Designing a nanobody against BamE

The target was outer membrane protein assembly factor BamE from Bacteroidota.

Target sequence: MSYNPNYPFDKEKWLTNKDKRYELSADIIESKMLIGKTKSEIKQLLGDEGNSDNSDYWNYYLGFRSGFAIIDASVLYNEFEDGKAVKIGQRET

Starting nanobody, numbered sequentially rather than by an antibody scheme: DVQLVESGGGLVQPGGSLRLSCAASESISNIALLAWYRQGPGEQRELVAVITYDGRTQYADSVKGRFTISRDNAKNMVYLLMSNLRPEDTAVYYCNRLYNYPWGQGTQVTVSS

The predicted pose of the binder on its target:
């Protein structure tokens, strides 16, 4: 089974160590810290990674993880309804 | 909002080569993952290649060894160099941030003798 650290979210670590974001994503998801937030608020928390304001489906890079997928990059996905985040999860590529 | 516009498609014979281009309307330097996708006739859109902010790449098994993704942050360009093309590579090719919407118009690649 894969080792998957679960550290508290830290904005500085998130912004400065993109390849280790997967260590923070479980806290983001489990705390529900993004649920109900606007796109602008999420950009303030996670930064601007080129997600479109016109899109209800955003993602953030989490780093590469070992796995069986053809492309091993992980992303934190965000789904919006009426401009507010309603679903947050993690996806392997 | 960053807009990505694909170009460089065309008709090519099996075994041939093409380079697709993707021009961004703004800086791509902050975009961690950029990708090429394709959609063949009657098929679902599939991920073809991914490139990270620092140039690491991954490819679908069907194109490994034949396709090369690259990015030029200074020119706000993403490229897909395709070689040894096969009829099954026939598709509309799309450039986008990984798992992002909306999609551009794409660029048609047709591999036919």
């Amino acid at each position: 089974m894969s080792y998957n650290p679960n550290y508290p979210f830290d904005k500085e670590k998130w912004l400065t160590n993109k390849d280790k974001r997967y260590e923070l994503s479980a806290d983001i998801i489990e705390s529900k810290m993004l649920i109900g937030k606007t796109k602008s608020e999420i950009k303030q928390l996670l930064g601007d990674e080129g997600n479109s304001d016109n899109s209800d489906y955003w993602n953030y890079y989490l780093g590469f993880r070992s796995g069986f997928a053809i492309i091993d990059a992980s992303v934190l996905y965000n789904e919006f309804e009426d401009g507010k985040a309603v679903k947050i999860g993690q996806r392997e590529t | 909002d960053v807009q990505l516009v694909e170009s460089g498609g065309g008709l090519v014979q099996p075994g041939g080569s093409l380079r697709l281009s993707c021009a961004a309307s703004e800086s791509i330097s902050n975009i961690a993952l950029l990708a090429w996708y394709r959609q063949g006739p009657g098929e679902q859109r599939e991920l073809v290649a991914v490139i990270t902010y620092d140039g690491r790449t991954q490819y679908a098994d069907s194109v490994k060894g034949r396709f090369t993704i690259s990015r030029d942050n200074a020119k706000n360009m993403v490229y897909l160099l395709m070689s040894n093309l096969r009829p099954e590579d026939t598709a509309v090719y799309y450039c986008n941030r990984l798992y992002n919407y909306p999609w551009g118009q794409g660029t048609q690649v047709t591999v036919s003798s």

All structures and changes in binding described here were computational predictions, not measurements.

1. In the A32N and T52I variant, the predicted interaction with the target was strengthened. In CDR1, alanine had rested against target E49 and Y61; asparagine kept the Y61 contact and hydrogen-bonded to K18 and E49, as suits an amide that can both accept and donate. In CDR2, isoleucine replaced threonine against target F64, offering the ring a more hydrophobic partner. Either swap could have helped, and both entered the running best.

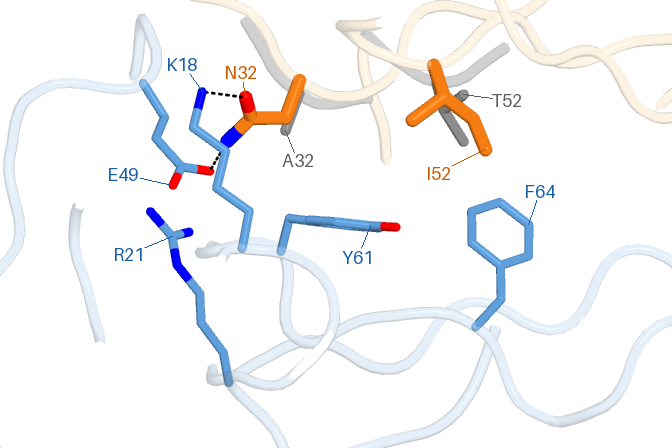
A32N and T52I near target K18, E49, Y61 and F64, with old side chains gray, new ones orange and target residues blue. Here and below, any dashes link polar atoms that lie close in one sampled model; the text counts only contacts that most of the models share.

2. With L98T, modelled binding came out weaker than for the running best. This CDR3 position touched target T93 with either side chain, so the local contacts explained little. Farther away, binder D1 lost hydrogen bonds to target S52 and N54 while gaining one to S52 through its backbone. Leucine stayed.

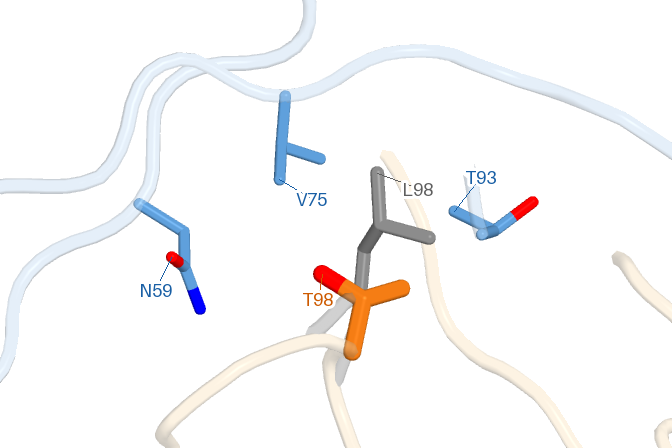
L98T beside target N59, V75 and T93.

3. The R56Y variant's predicted affinity seemed about the same as that of the running best. The CDR2 arginine had formed a salt bridge with target D19, whereas tyrosine leaned on K18 and hydrogen-bonded to the D19 backbone. These contacts may have offset the lost charge pairing, although the binder also sat differently on the target. The swap was not kept.

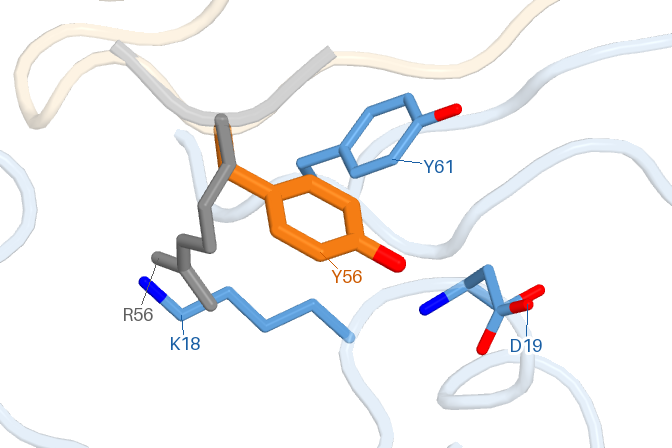
R56Y with target K18, D19 and Y61.

4. Following L98G and Y99R, the target was expected to be bound better than by the running best. Glycine gave up leucine's contact with target T93. At neighboring CDR3 position 99, a backbone hydrogen bond to target N59 disappeared, but arginine still lay against R91 and also reached T93, bonding to its backbone. Binder L33 and Y37 now met T93 too, perhaps using room left by the leucine. Both swaps were carried forward, their separate contributions unknown.

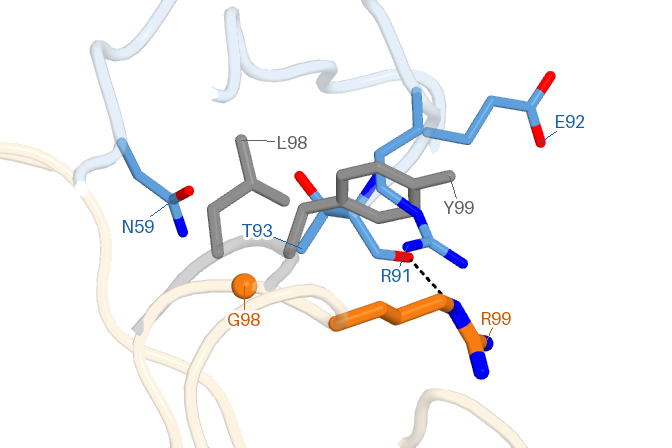
L98G and Y99R near target N59, R91, E92 and T93.

5. In the Q58A variant, the computed interaction was essentially preserved. The CDR2 glutamine had touched target F64, and alanine touched I71 instead. Trading one hydrophobic neighbor for another suggested that the amide was dispensable in this design. The running best retained glutamine.

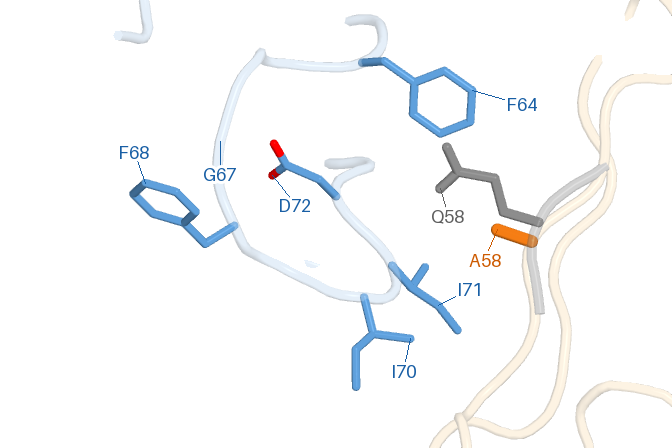
Q58A alongside target F64, I70, I71 and D72.

6. With L33T, predicted binding fell below that of the running best. The CDR1 leucine had spanned target Y61 and T93, but threonine reached only T93, and binder P102 also parted from target Y57. A shorter, more polar side chain was probably a poorer match for the aromatic face of Y61. Leucine was retained.

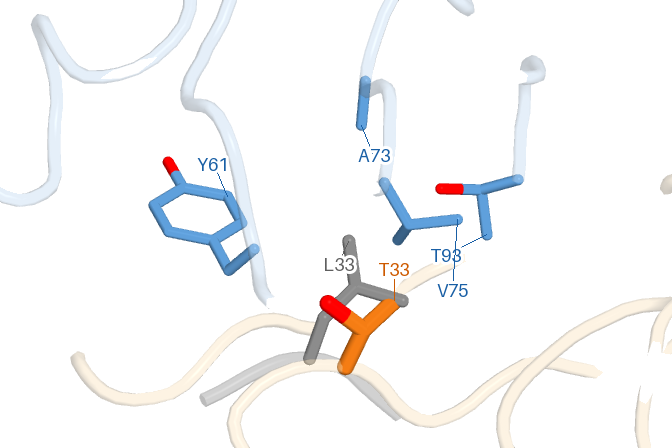
L33T among target Y61, A73, V75 and T93.

7. For the R97L and R99Y variant, computed affinity appeared lower than for the running best. In CDR3, R97 had hydrogen-bonded to target N51 and the backbone of E49 and G50, which leucine's hydrocarbon side chain could not do. Tyrosine at 99 stayed against target R91 but let go of T93. Binder N100 and Y101 also lost their packing against target Y77 and Y57, suggesting a disturbance along the loop. Neither swap was adopted.

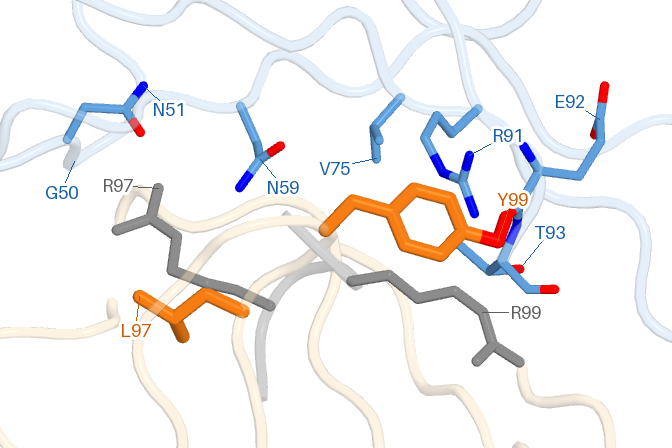
R97L and R99Y with target G50, N51, N59, R91 and T93.

8. Following R56W and Q58K, the target was predicted to be bound far worse than by the running best. The variant could not be placed reliably, so its contacts were unknown. Tryptophan could not have reproduced arginine's salt bridge to target D19, and lysine brought a charge to a position that had faced hydrophobic F64. Either might have contributed, and both were dropped.

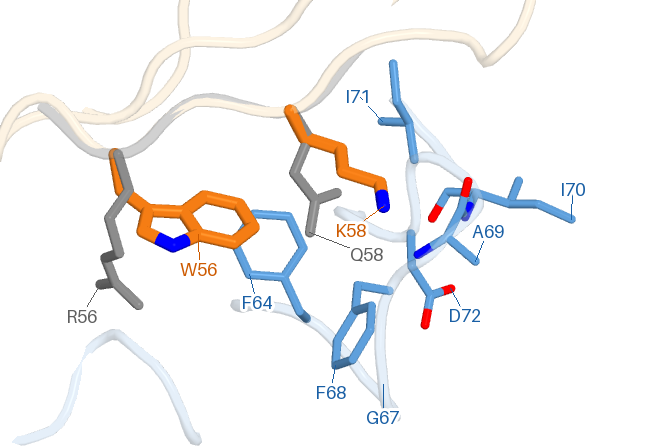
R56W and Q58K shown with target F64, F68, I70 and I71.

9. In the I31V and Y53L variant, the modelled interaction was weakened. Valine in CDR1 settled against target G50, which isoleucine had only grazed. In CDR2, tyrosine had lain against target K18 and Y61 and hydrogen-bonded to D19, while leucine made no lasting contact. Binder N32 also lost hold of K18. Removing the ring and hydroxyl seemed the likelier cause, and the design was set aside.

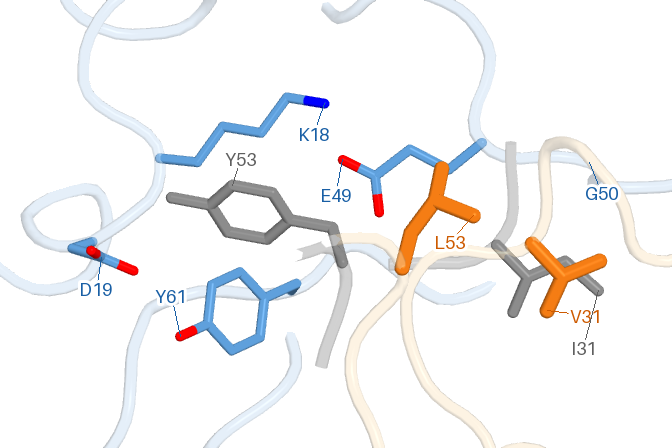
I31V and Y53L near target K18, D19, G50 and Y61.

10. With Q58Y and R99T, computed binding came out weaker than for the running best. Tyrosine kept position 58 against target F64 and added I71, though binder I52 lost its own F64 contact. Threonine at 99 still touched target T93, but without arginine's hydrogen bond or its reach to R91. The losses may have outweighed the added aromatic packing, and neither swap was kept.

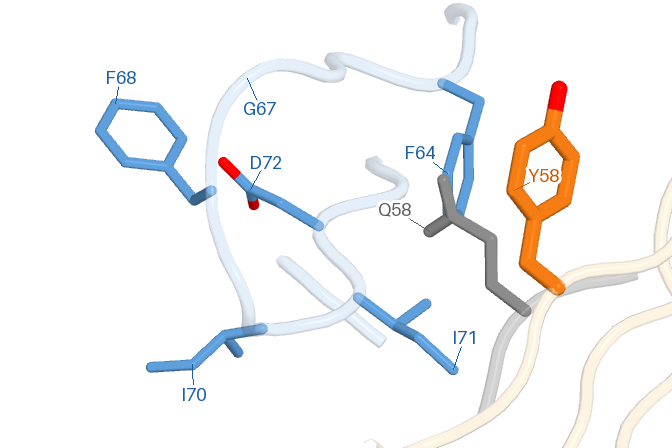
Q58Y beside target F64, F68, I70 and I71.

11. The R97N, N100I and Y101I variant's predicted affinity was far lower than that of the running best, and no dependable arrangement of the complex emerged. These CDR3 swaps shortened the arginine that had reached target E49, G50 and N51, removed the asparagine that had bonded to N59 and touched Y77, and took away the ring lying against Y57. The damage could not be assigned to any one swap, and all were discarded.

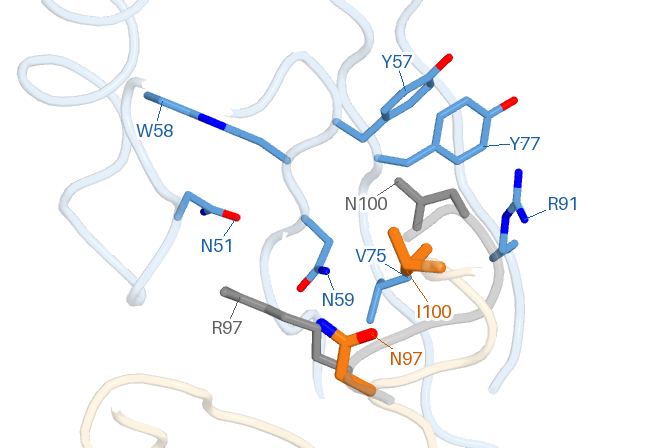
R97N and N100I with target N51, Y57, N59 and Y77.

12. Following L33N, A35Q and N100Y, the target was expected to be bound much less well than by the running best. The binder's placement was uncertain, leaving only the old contacts as clues. In CDR1, a polar amide replaced the leucine against target Y61, and glutamine added bulk close to T93. In CDR3, tyrosine may have been too large for asparagine's place beside target N59 and Y77. The running best stood.

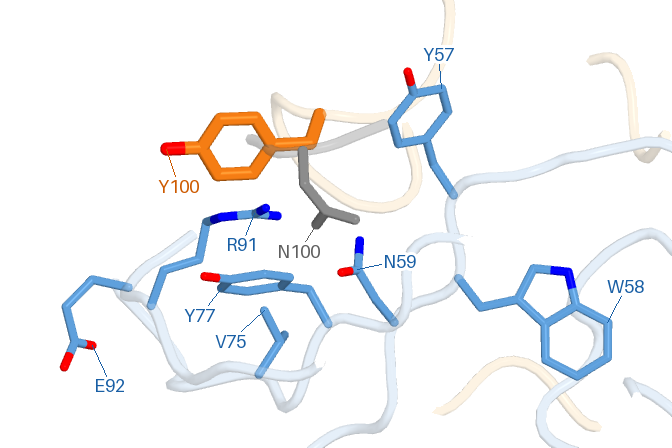
N100Y near target Y57, N59, Y77 and R91.

13. In the Y59P variant, the predicted interaction was strengthened. The CDR2 tyrosine had made no persistent contact, and proline only brushed target I71, so the effect was probably indirect. Binder I52 and Q58 left target F64 for I70, the former packing against it and the latter bonding to its backbone, and binder R56 reached I70 too. Proline restricts the backbone and may have favored a shape suited to this hydrophobic patch. It joined the running best.

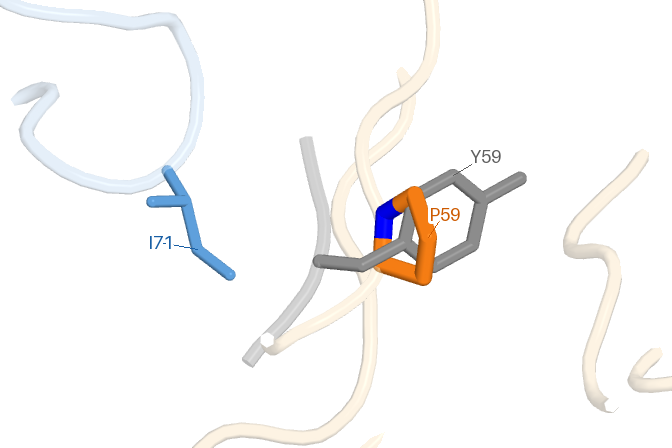
Y59P beside target I71.

14. With N32G, T57G and Y101N, modelled binding came out stronger than for the running best. Glycine at 32 surrendered a hydrogen bond to target E49 and most of its packing, while position 57 remained at the fringe of target I70. In CDR3, asparagine at 101 stayed against target Y57 and turned a packing contact with N59 into a hydrogen bond, a natural pairing of amides. Binder E26 gained a bond to target S52, although binder R97 lost those to E49 and N59. All three swaps were carried forward, with the credit unresolved.

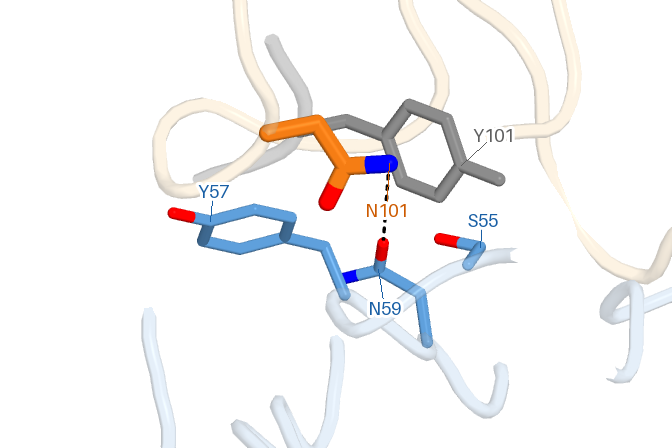
Y101N with target S55, Y57 and N59.

15. For the E26N, V50P and Y53F variant, computed affinity appeared far lower than for the running best. Asparagine at 26 in CDR1 lost the hydrogen bond to target S52, and proline in CDR2 gave up valine's packing against target I70 and I71. Phenylalanine still met target K18 and Y61 but lacked the hydroxyl for bonding to D19. Each swap removed a plausible support, and none was kept.

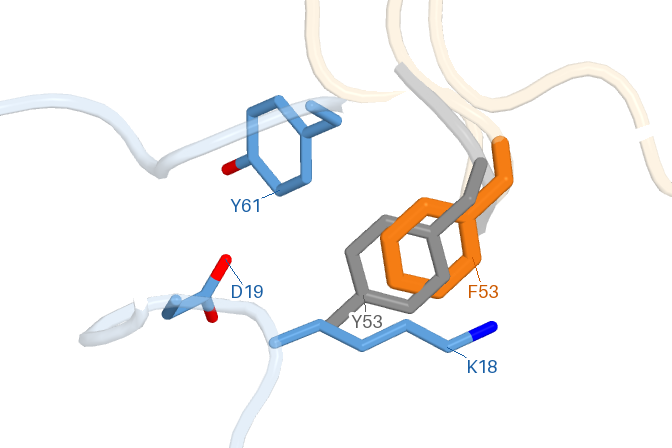
Y53F among target K18, D19 and Y61.

16. Following Q58S and N100G, the target was predicted to be bound far worse than by the running best, with no trustworthy structure to inspect. By then, binder Q58 lay against target I70 and I71 and bonded to their backbone, while binder N100 touched target Y77 and bonded to E79 and R91. Serine had less reach and glycine no side chain. The earlier tolerance of Q58A pointed toward N100G, but Q58's contacts had since changed. Both swaps were dropped.

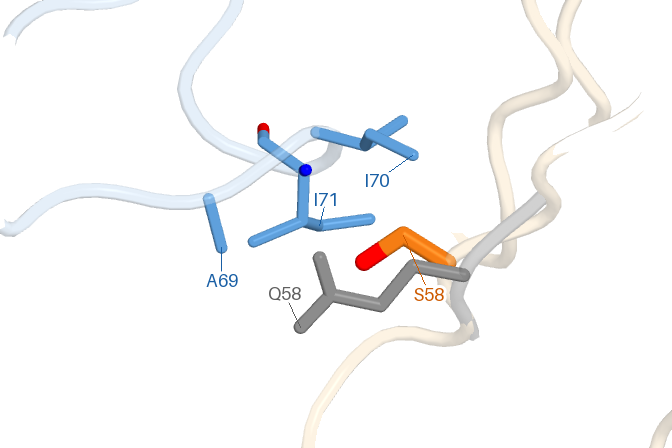
Q58S shown with target A69, I70 and I71.

17. In the N30G and I52Y variant, the modelled interaction was greatly weakened, and the binder's position was unresolved. The CDR1 asparagine had rested on target E49, and the CDR2 isoleucine had fitted against target Y61 and I70. Tyrosine may have crowded that space, while glycine may have loosened CDR1. The design was not pursued.

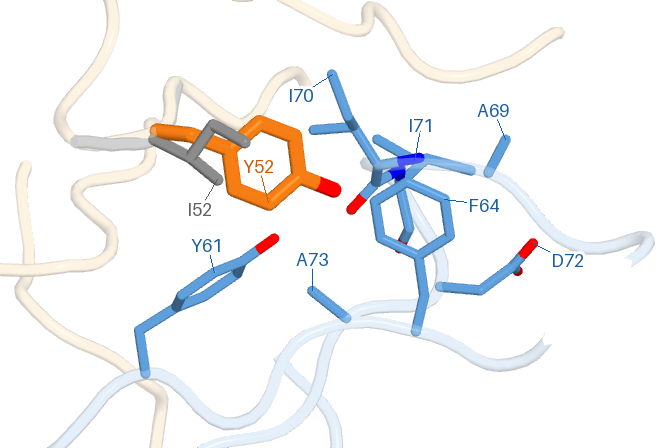
I52Y shown with target Y61, F64, I70 and I71.

18. With I52T and R99A, predicted binding came out far weaker than for the running best, and the new contacts could not be established. Restoring threonine reduced the hydrophobic surface available to target Y61 and I70. Alanine removed the long side chain that had run along target R91 and bonded to the T93 backbone. Either loss could have mattered, and both earlier residues stayed.

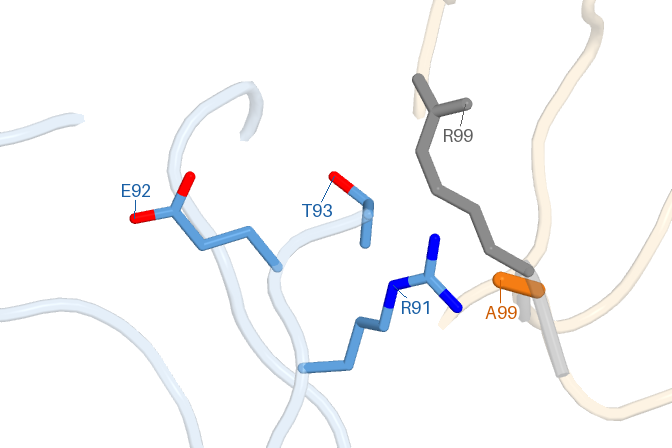
R99A shown with target R91, E92 and T93.

19. The G32A, Y53W and N100G variant's computed affinity was far below that of the running best. Alanine regained packing against target E49 and Y61, and tryptophan reproduced tyrosine's contacts, including the hydrogen bond to target D19. Glycine at 100, however, lost the packing against target Y77 and the bonds to E79 and R91. That made N100G the leading suspect, although binder E26 also parted from target S52. None of the swaps was kept.

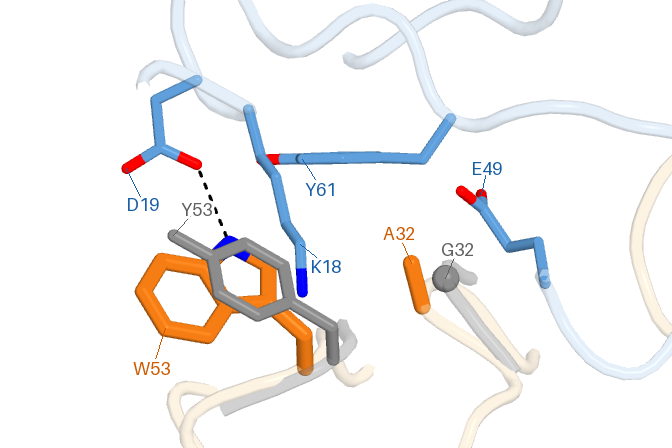
G32A and Y53W near target K18, D19, E49 and Y61.

Design 14 was the best overall, with a confidently modelled interface and far better predicted binding than the starting nanobody. It carried A32G, T52I, T57G, Y59P, L98G, Y99R and Y101N.

Final sequence: DVQLVESGGGLVQPGGSLRLSCAASESISNIGLLAWYRQGPGEQRELVAVIIYDGRGQPADSVKGRFTISRDNAKNMVYLLMSNLRPEDTAVYYCNRGRNNPWGQGTQVTVSS

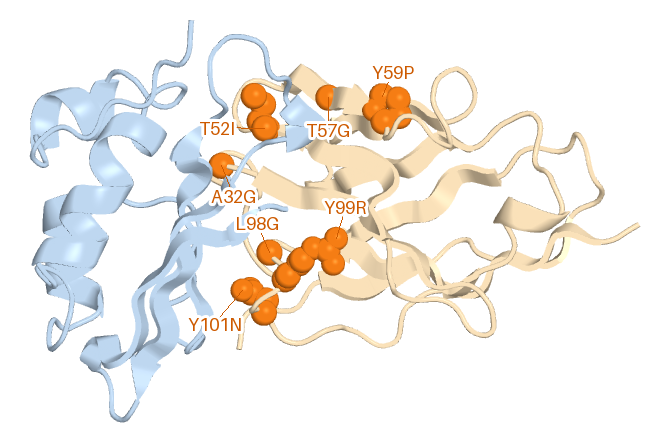
The final complex, with the target pale blue, the binder pale orange and side chains that differ from the start as orange spheres.

The predictions favored a binder that covered target Y61, I70 and I71 with medium-sized hydrophobic side chains, supplied by L33, V50, I52 and framework L47. Binder Q58 added hydrogen bonds to the backbone of that patch, and P59 seemed to help by repositioning its neighbors. Target D19 was matched by an aromatic hydrogen-bond donor at binder position 53 and a positive charge at 56, although tyrosine did about as well there.

In CDR3, the favored side chains were polar: long arginines at 97 and 99 to reach target G50, N51 and T93, and compact asparagines at 100 and 101 to bond with target E79, R91 and N59. Glycine was accommodated at binder positions 32, 57 and 98. The predictions argued against threonine at 33 or 98 and, less certainly because those swaps came in groups, against removing the donor at 53, putting proline at 50 or tyrosine at 52, or replacing R97, R99 or N100.